Researcher: The target is Large polyvalent protein associated domain-containing protein: MKYEIYQLKEDTMEQVKLRFMASDQAAALGGIHRENYRLVYEGNVETRKDAQQTLDGLFRRFNIDRPEGFEGHSLSVSDIIYLADGESSGWWFCDAYGWKLLSGEEWGQT

The starting minibinder is: HLTPREKDVIQVTVKLGLAAAAYQRIVGIIEAIRNDGDLSEEEKARKVAKAKMFLVNYENGRRELLAEL

Predicted complex (target, then binder):
């Protein structure tokens, strides 16, 4: 299954202030929007029984043993992982204690 | 007026404060799990282990941020 990792840009203080914020905190600050994020890595991972297990595995990997081509910081709260797994495809926000599936409107359409 | 270097230091300092607050939020979550009367001890252990990985992440983040100074 293909995945992509997105991290917040740091071009404005508004973007910097979103770093490490959980989904409820981000919502209070105007929400989660694609224009505030940059792609930092893409790769492939084995399909798990559910997306949560797949995402937890990636979280451990990018905190313990980051691949050579990874240009971002350690995977953390506020980061987003896109999973391209057929019907399970979606953008998953790294929340304070897990993963939240983002809606298309939350992901900053326009 | 701030130089580019001074702006970078401010951004790193802001991120360090945010990481510290996020760390404390996970600590609170762990306490809530441990005090949850509806969870078995086995469920508590699994949830705490997962939450502790997030603490490791914040420690890594702090170290990376300090290295930028």
């Amino acid at each position: 299954m293909k995945y992509e990792i997105y991290q917040l840009k740091e071009d404005t203080m508004e973007q910097v202030k979103l770093r490490f914020m959980a989904s409820d905190q981000a919502a209070a600050l105007g929400g989660i929007h694609r224009e505030n994020y940059r792609l930092v890595y893409e790769g492939n991972v084995e399909t798990r029984k559910d997306a949560q297990q797949t995402l937890d595995g990636l979280f451990r990997r990018f905190n313990i043993d980051r691949p050579e081509g990874f240009e971002g910081h350690s995977l953390s709260v506020s980061d987003i992982i896109y999973l391209a797994d057929g019907e399970s495809s979606g953008w998953w926000f790294c929340d304070a204690y897990g993963w939240k599936l983002l809606s298309g409107e939350e992901w900053g359409q326009t | 007026h701030l130089t580019p270097r001074e702006k970078d230091v401010i951004q790193v300092t802001v991120k360090l404060g945010l990481a510290a607050a996020a760390y404390q939020r996970i600590v609170g979550i762990i306490e809530a799990i441990r005090n949850d009367g509806d969870l078995s001890e086995e469920e508590k252990a699994r949830k705490v282990a997962k939450a502790k990985m997030f603490l490791v992440n914040y420690e890594n983040g702090r170290r990376e941020l300090l290295a930028e100074l």

Modeller: All structures and binding outcomes here are computed predictions, not measurements.

Researcher: Is the F54R variant a poorer binder than this starting template?

Modeller: Yes, it is predicted to be poorer. Binder F54, in helix 2, rests against target F59, V77, C94 and A96. The variant has no reliable pose, so losing that hydrophobic packing is only a possible cause.

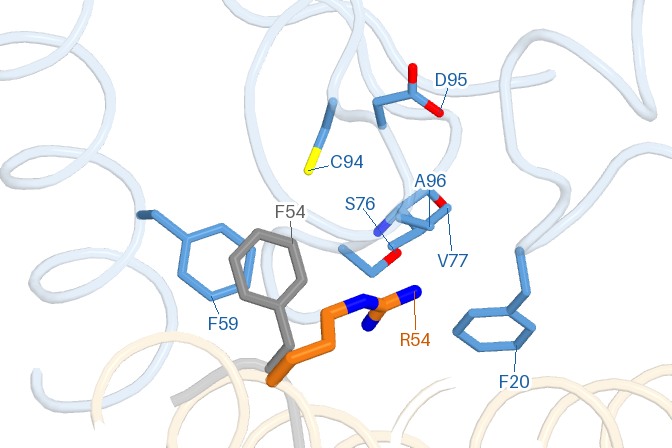
F54R overlaid on the template's pose near target F59, V77 and C94, with the old side chain gray, the new orange and target residues blue. Here and below, any dashes link polar atoms that lie close in one sampled model; the discussion ignores those that don't recur across predictions.

Researcher: Can I make N57A without losing binding?

Modeller: Yes, predicted binding improves greatly, and this becomes the template. Binder N57 hydrogen-bonds to target N63 and the L75 backbone; alanine keeps only the packing against F59. Binder N60 gains a hydrogen bond to target N63, while binder L18 and I29 reach target M21 and A96, respectively. A smaller residue may let the helices settle better.

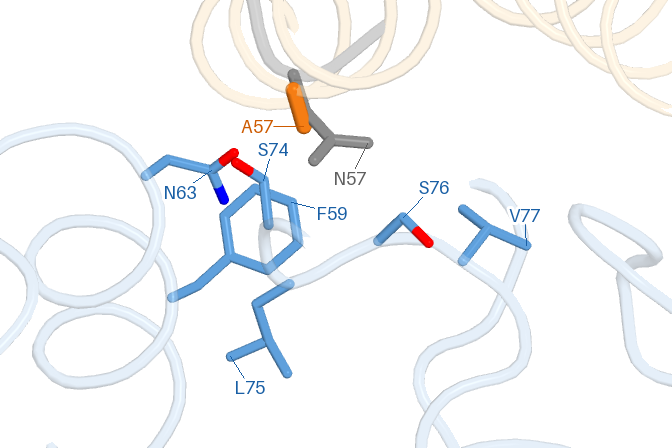
N57A near target F59, N63 and L75.

Researcher: What does F54R do on this new template?

Modeller: It sharply weakens predicted binding. The ring here touches target F59, V77, C94 and Y97. With arginine, the binder cannot be placed confidently, suggesting that this template accommodates the exchange poorly.

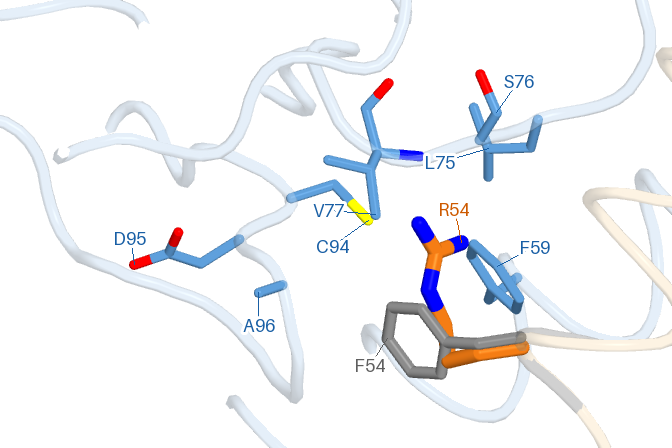
F54R overlaid on the template's pose near target F59, V77 and C94.

Researcher: Is A51W better, worse or a tie?

Modeller: Far worse, by prediction. Binder A51 sits against target Y97, where tryptophan probably lacks room. No dependable pose emerges.

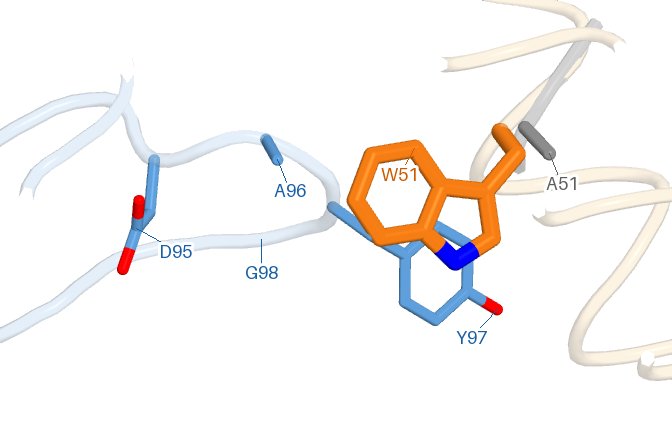
A51W overlaid on the template's pose near target Y97.

Researcher: Say what I33M does to the interaction.

Modeller: It greatly loosens the modelled interaction, leaving the pose uncertain. Binder I33 only grazes target Y97, so the contacts don't explain this.

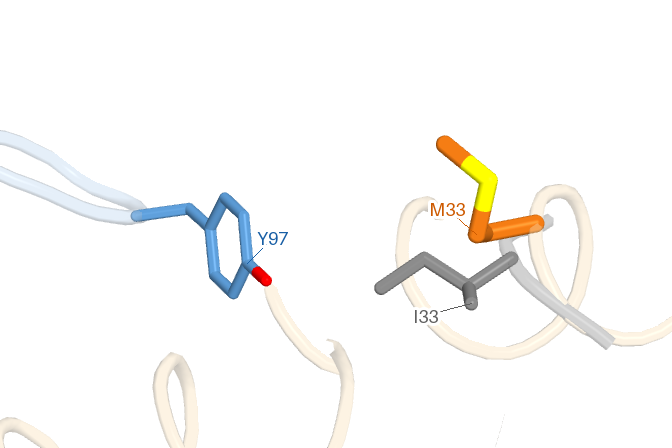
I33M overlaid on the template's pose beside target Y97.

Researcher: Does R25L+I29L+F54S bind more tightly than the template?

Modeller: No, much less tightly in the prediction, with no convincing pose. In the template, binder R25 forms a salt bridge with target D24 and a hydrogen bond with Q25, which leucine cannot supply. Binder I29 touches target A96 and Y97, and serine removes the ring at 54. Any of these could contribute.

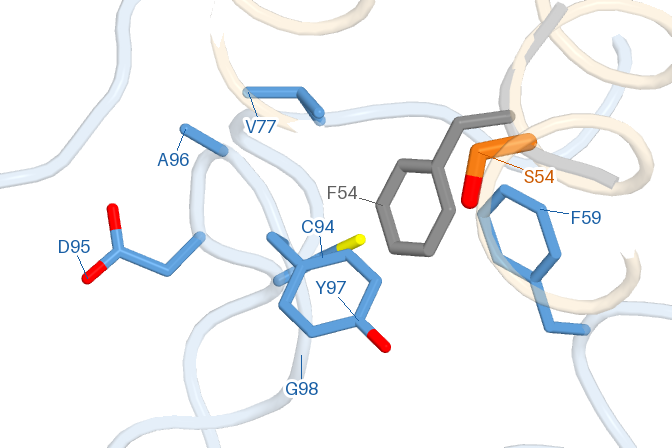
F54S overlaid on the template's pose near target F59 and C94.

Researcher: Is Q11R+K15Q+Y58L a poorer binder?

Modeller: No, it is predicted to be better, and all three enter the template. Binder R11 keeps the contact with target V16 and takes over binder K15's salt bridge to target E10. Binder Q15 hydrogen-bonds to the target's V16 backbone and R19, plausibly suiting that arginine better than a positive lysine, though binder R11 also lies near it. Binder L58 retains target F20 but gives up V77. No substitution earns the credit alone.

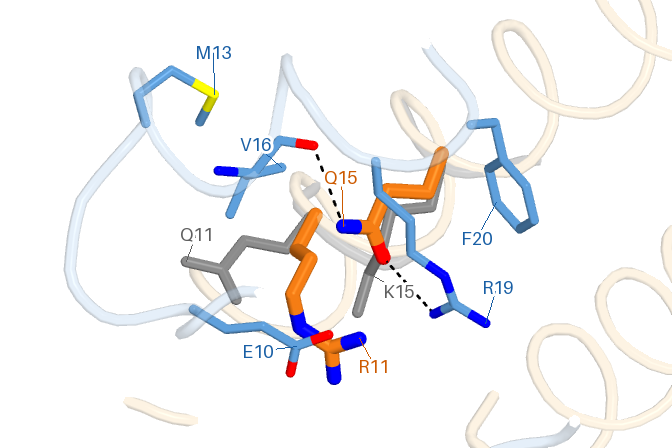
K15Q and Q11R near target E10, V16 and R19.

Researcher: Can I introduce K47H+A51S+E64D and keep binding?

Modeller: No, binding is expected to drop. Binder K47's hydrogen bond to the target Y97 backbone disappears, as does packing on that tyrosine by binder A51 and K50. Binder D64 preserves the bonds to target R66 and S74, so the losses around Y97 seem the likelier cause.

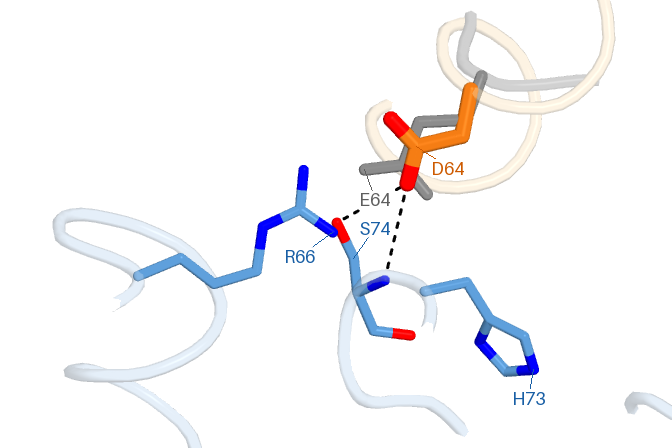
E64D near target R66 and S74.

Researcher: What does I10M+M53I+F54D do to binding?

Modeller: It severely weakens predicted binding, and no pose is trustworthy. Binder I10 only brushes target M13, but binder M53 lies against target F59, R60, N63 and I64. Branching at 53 might spoil that fit, or aspartate at 54 might be costly to bury beside target F59.

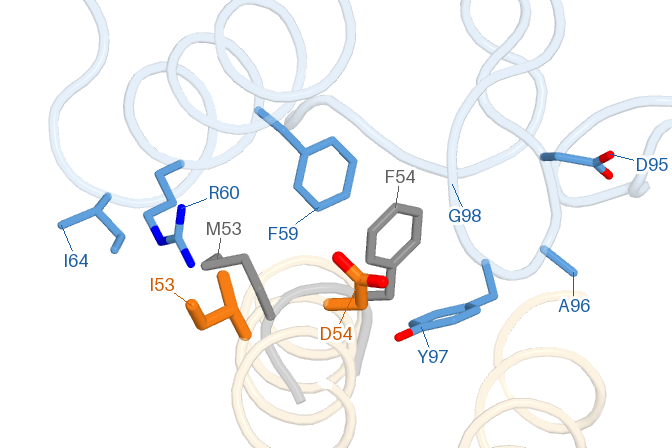
F54D and M53I overlaid on the template's pose near target F59 and R60.

Researcher: How would you tag Q15L: better, worse or tie?

Modeller: Far worse as modelled, without a settled pose. Leucine cannot reproduce glutamine's side-chain hydrogen bonding around target V16 and R19, which suggests this site prefers a polar partner.

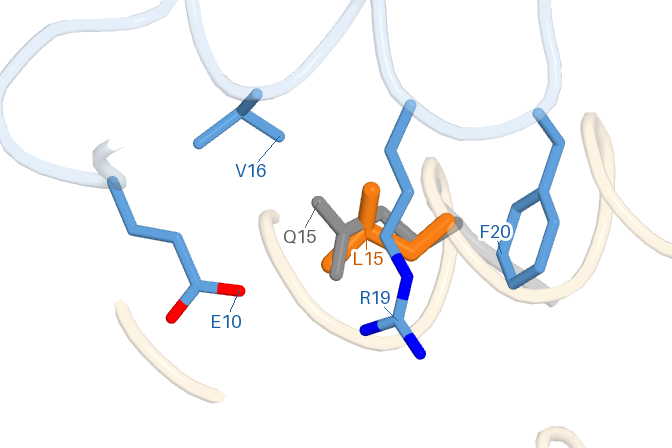
Q15L overlaid on the template's pose near target V16 and R19.

Researcher: Tell me what D38S does to the interaction.

Modeller: Nothing notable; the predicted interaction holds. Neither residue makes steady target contact from this binder loop. The template keeps D38.

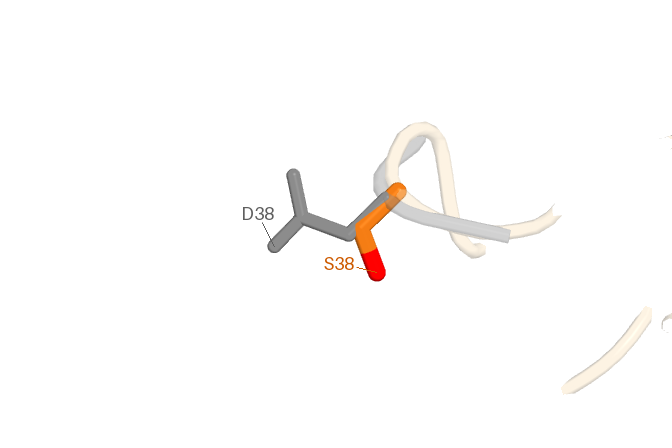
D38S, with no target residue close enough to draw.

Researcher: Does M53R bind more tightly?

Modeller: No, far less tightly by prediction, and its placement is uncertain. Methionine packs along target F59, R60, N63 and I64; arginine may be repelled by R60 and suit the hydrophobic neighbours poorly.

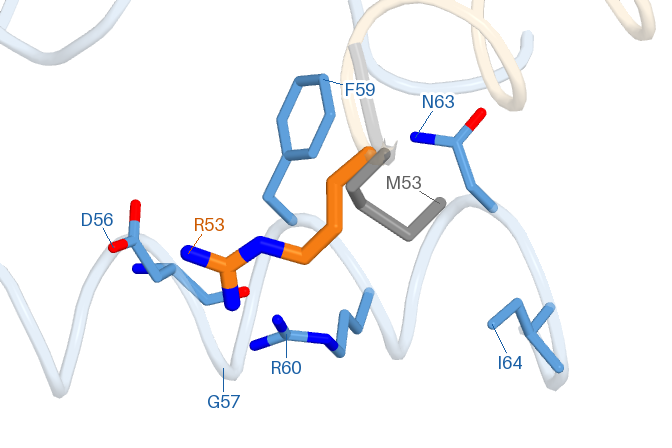
M53R overlaid on the template's pose near target F59, R60 and I64.

Researcher: Is A19F+M53L+A57Y poorer than the template?

Modeller: Yes, it is predicted to be much poorer, with no reliable pose. Binder A19 meets target F20, and binder A57 meets target F59 and S76. Aromatic replacements could crowd both sites, while leucine may alter the packing at 53.

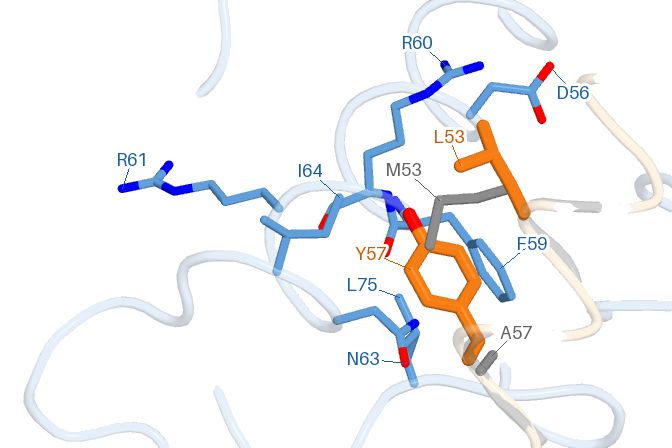
M53L and A57Y overlaid on the template's pose near target F59 and N63.

Researcher: Can I use Q15V+L18P+E64W without sacrificing binding?

Modeller: No, predicted binding falls steeply, and the pose is unresolved. Valine lacks the polar group binder Q15 offers target R19, and tryptophan lacks the charge binder E64 offers target R66. Proline could distort helix 1 where binder L18 meets target K17, F20 and M21.

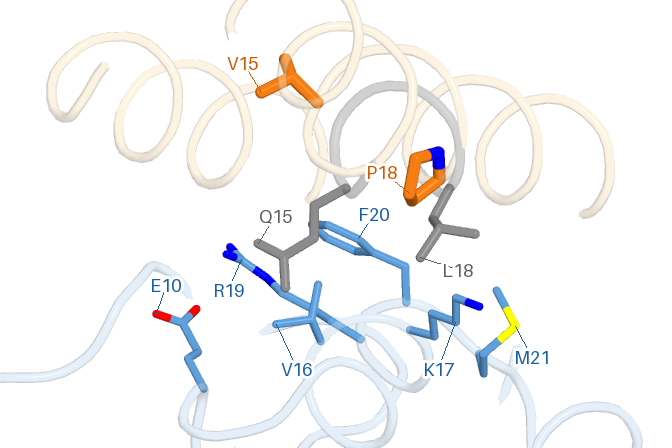
Q15V and L18P overlaid on the template's pose near target V16, K17 and R19.

Researcher: What does L18N do to binding?

Modeller: Predicted binding holds steady. Asparagine still touches target F20 and M21, and trades packing on K17 for hydrogen bonds to the K17 and R19 backbones. Binder R25 loses its bond to target Q25, so gains and losses may cancel. The template keeps L18.

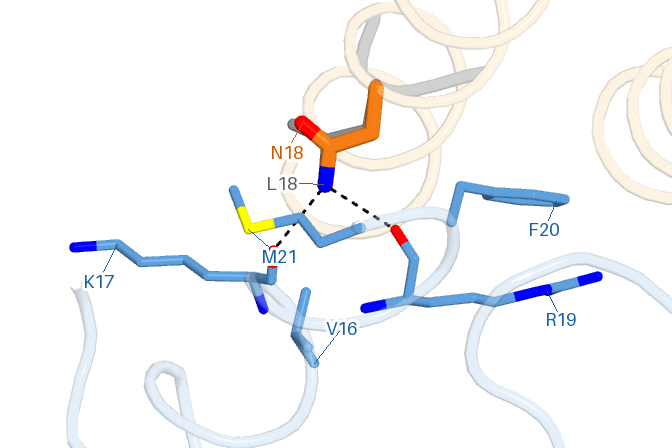
L18N near target K17, R19, F20 and M21.

Researcher: Better, worse or tie for R11V+A19E+E64L?

Modeller: Far worse in the prediction, with no credible pose. Binder R11 and E64 form salt bridges to target E10 and R66, which their replacements cannot make, and A19E puts charge beside target F20. Their separate effects are unknown.

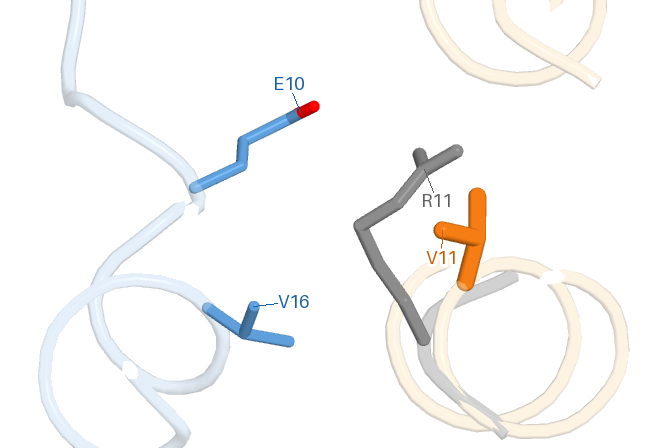
R11V overlaid on the template's pose near target E10 and V16.

Researcher: Say how A19T+F54L+L58N affects the interaction.

Modeller: It greatly loosens the computed interaction, leaving placement doubtful. Binder A19 and L58 both touch target F20, whose ring may suit polar replacements less well. Leucine may also cover less of the target surface around F59 and C94 than binder F54 does.

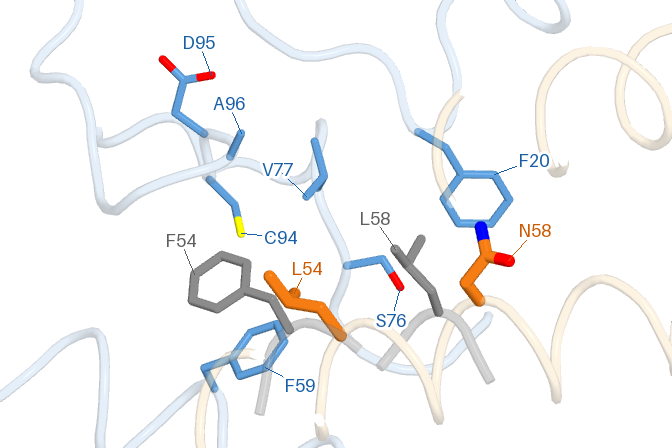
F54L and L58N near target F20, F59 and C94.

Researcher: Does D8K+I26V+F54R bind more tightly than the template?

Modeller: Yes, it is predicted to bind more tightly, and becomes the template. Binder R54 keeps the ring's contacts with target F59, C94 and A96, loses Y97, and hydrogen-bonds to the D95 and G98 backbones. Before and after, binder position 8 has no steady contact and 26 only skims target A96. Binder K47 now packs against target Y97 instead of bonding to its backbone. Since F54R alone fares worse on earlier templates, its fit probably depends on the accompanying or intervening substitutions.

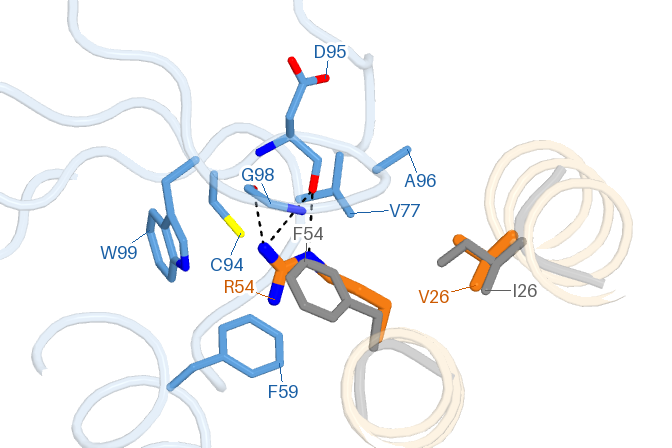
F54R and I26V near target F59, D95, A96 and G98.

Researcher: Which design is best overall?

Modeller: The one carrying D8K+Q11R+K15Q+I26V+F54R+N57A+Y58L, with a confident pose and far better predicted binding than the start: HLTPREKKVIRVTVQLGLAAAAYQRVVGIIEAIRNDGDLSEEEKARKVAKAKMRLVALENGRRELLAEL

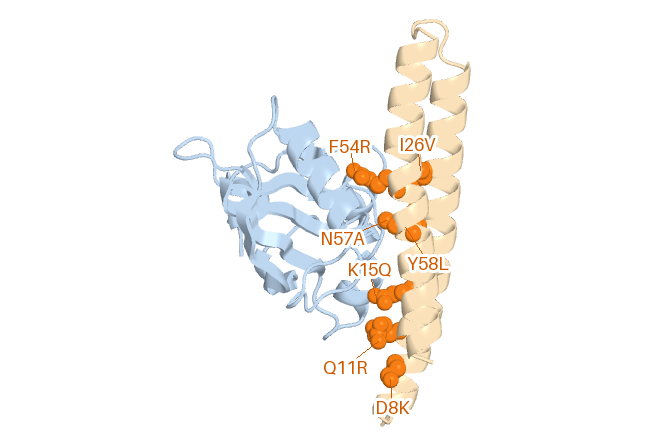
The final complex, target pale blue and binder pale orange, with side chains that differ from the start as orange spheres.

Researcher: What does this target want from a binder?

Modeller: On binder helix 2, the predictions favor a small residue at 57, the clearest single gain, and methionine at 53, both against target F59. They favor alanine at 51 against target Y97, and the better designs keep an acid at 64 for target R66. Position 54 takes phenylalanine or, in a suitable context, arginine, which combines packing with hydrogen bonds to the target backbone.

On helix 1, they favor arginine at 11 with glutamine at 15, facing target E10, V16 and R19, while 18 accepts leucine or asparagine. Binder A19 and L58 give target F20 nonpolar partners.

The predictions argue against bulk at 51, positive charge at 53, leucine at 15 and methionine at 33. Bulk at 19 or 57 and removal of the salt bridges at 11 and 64 also look unfavorable, though that evidence comes only from combined substitutions.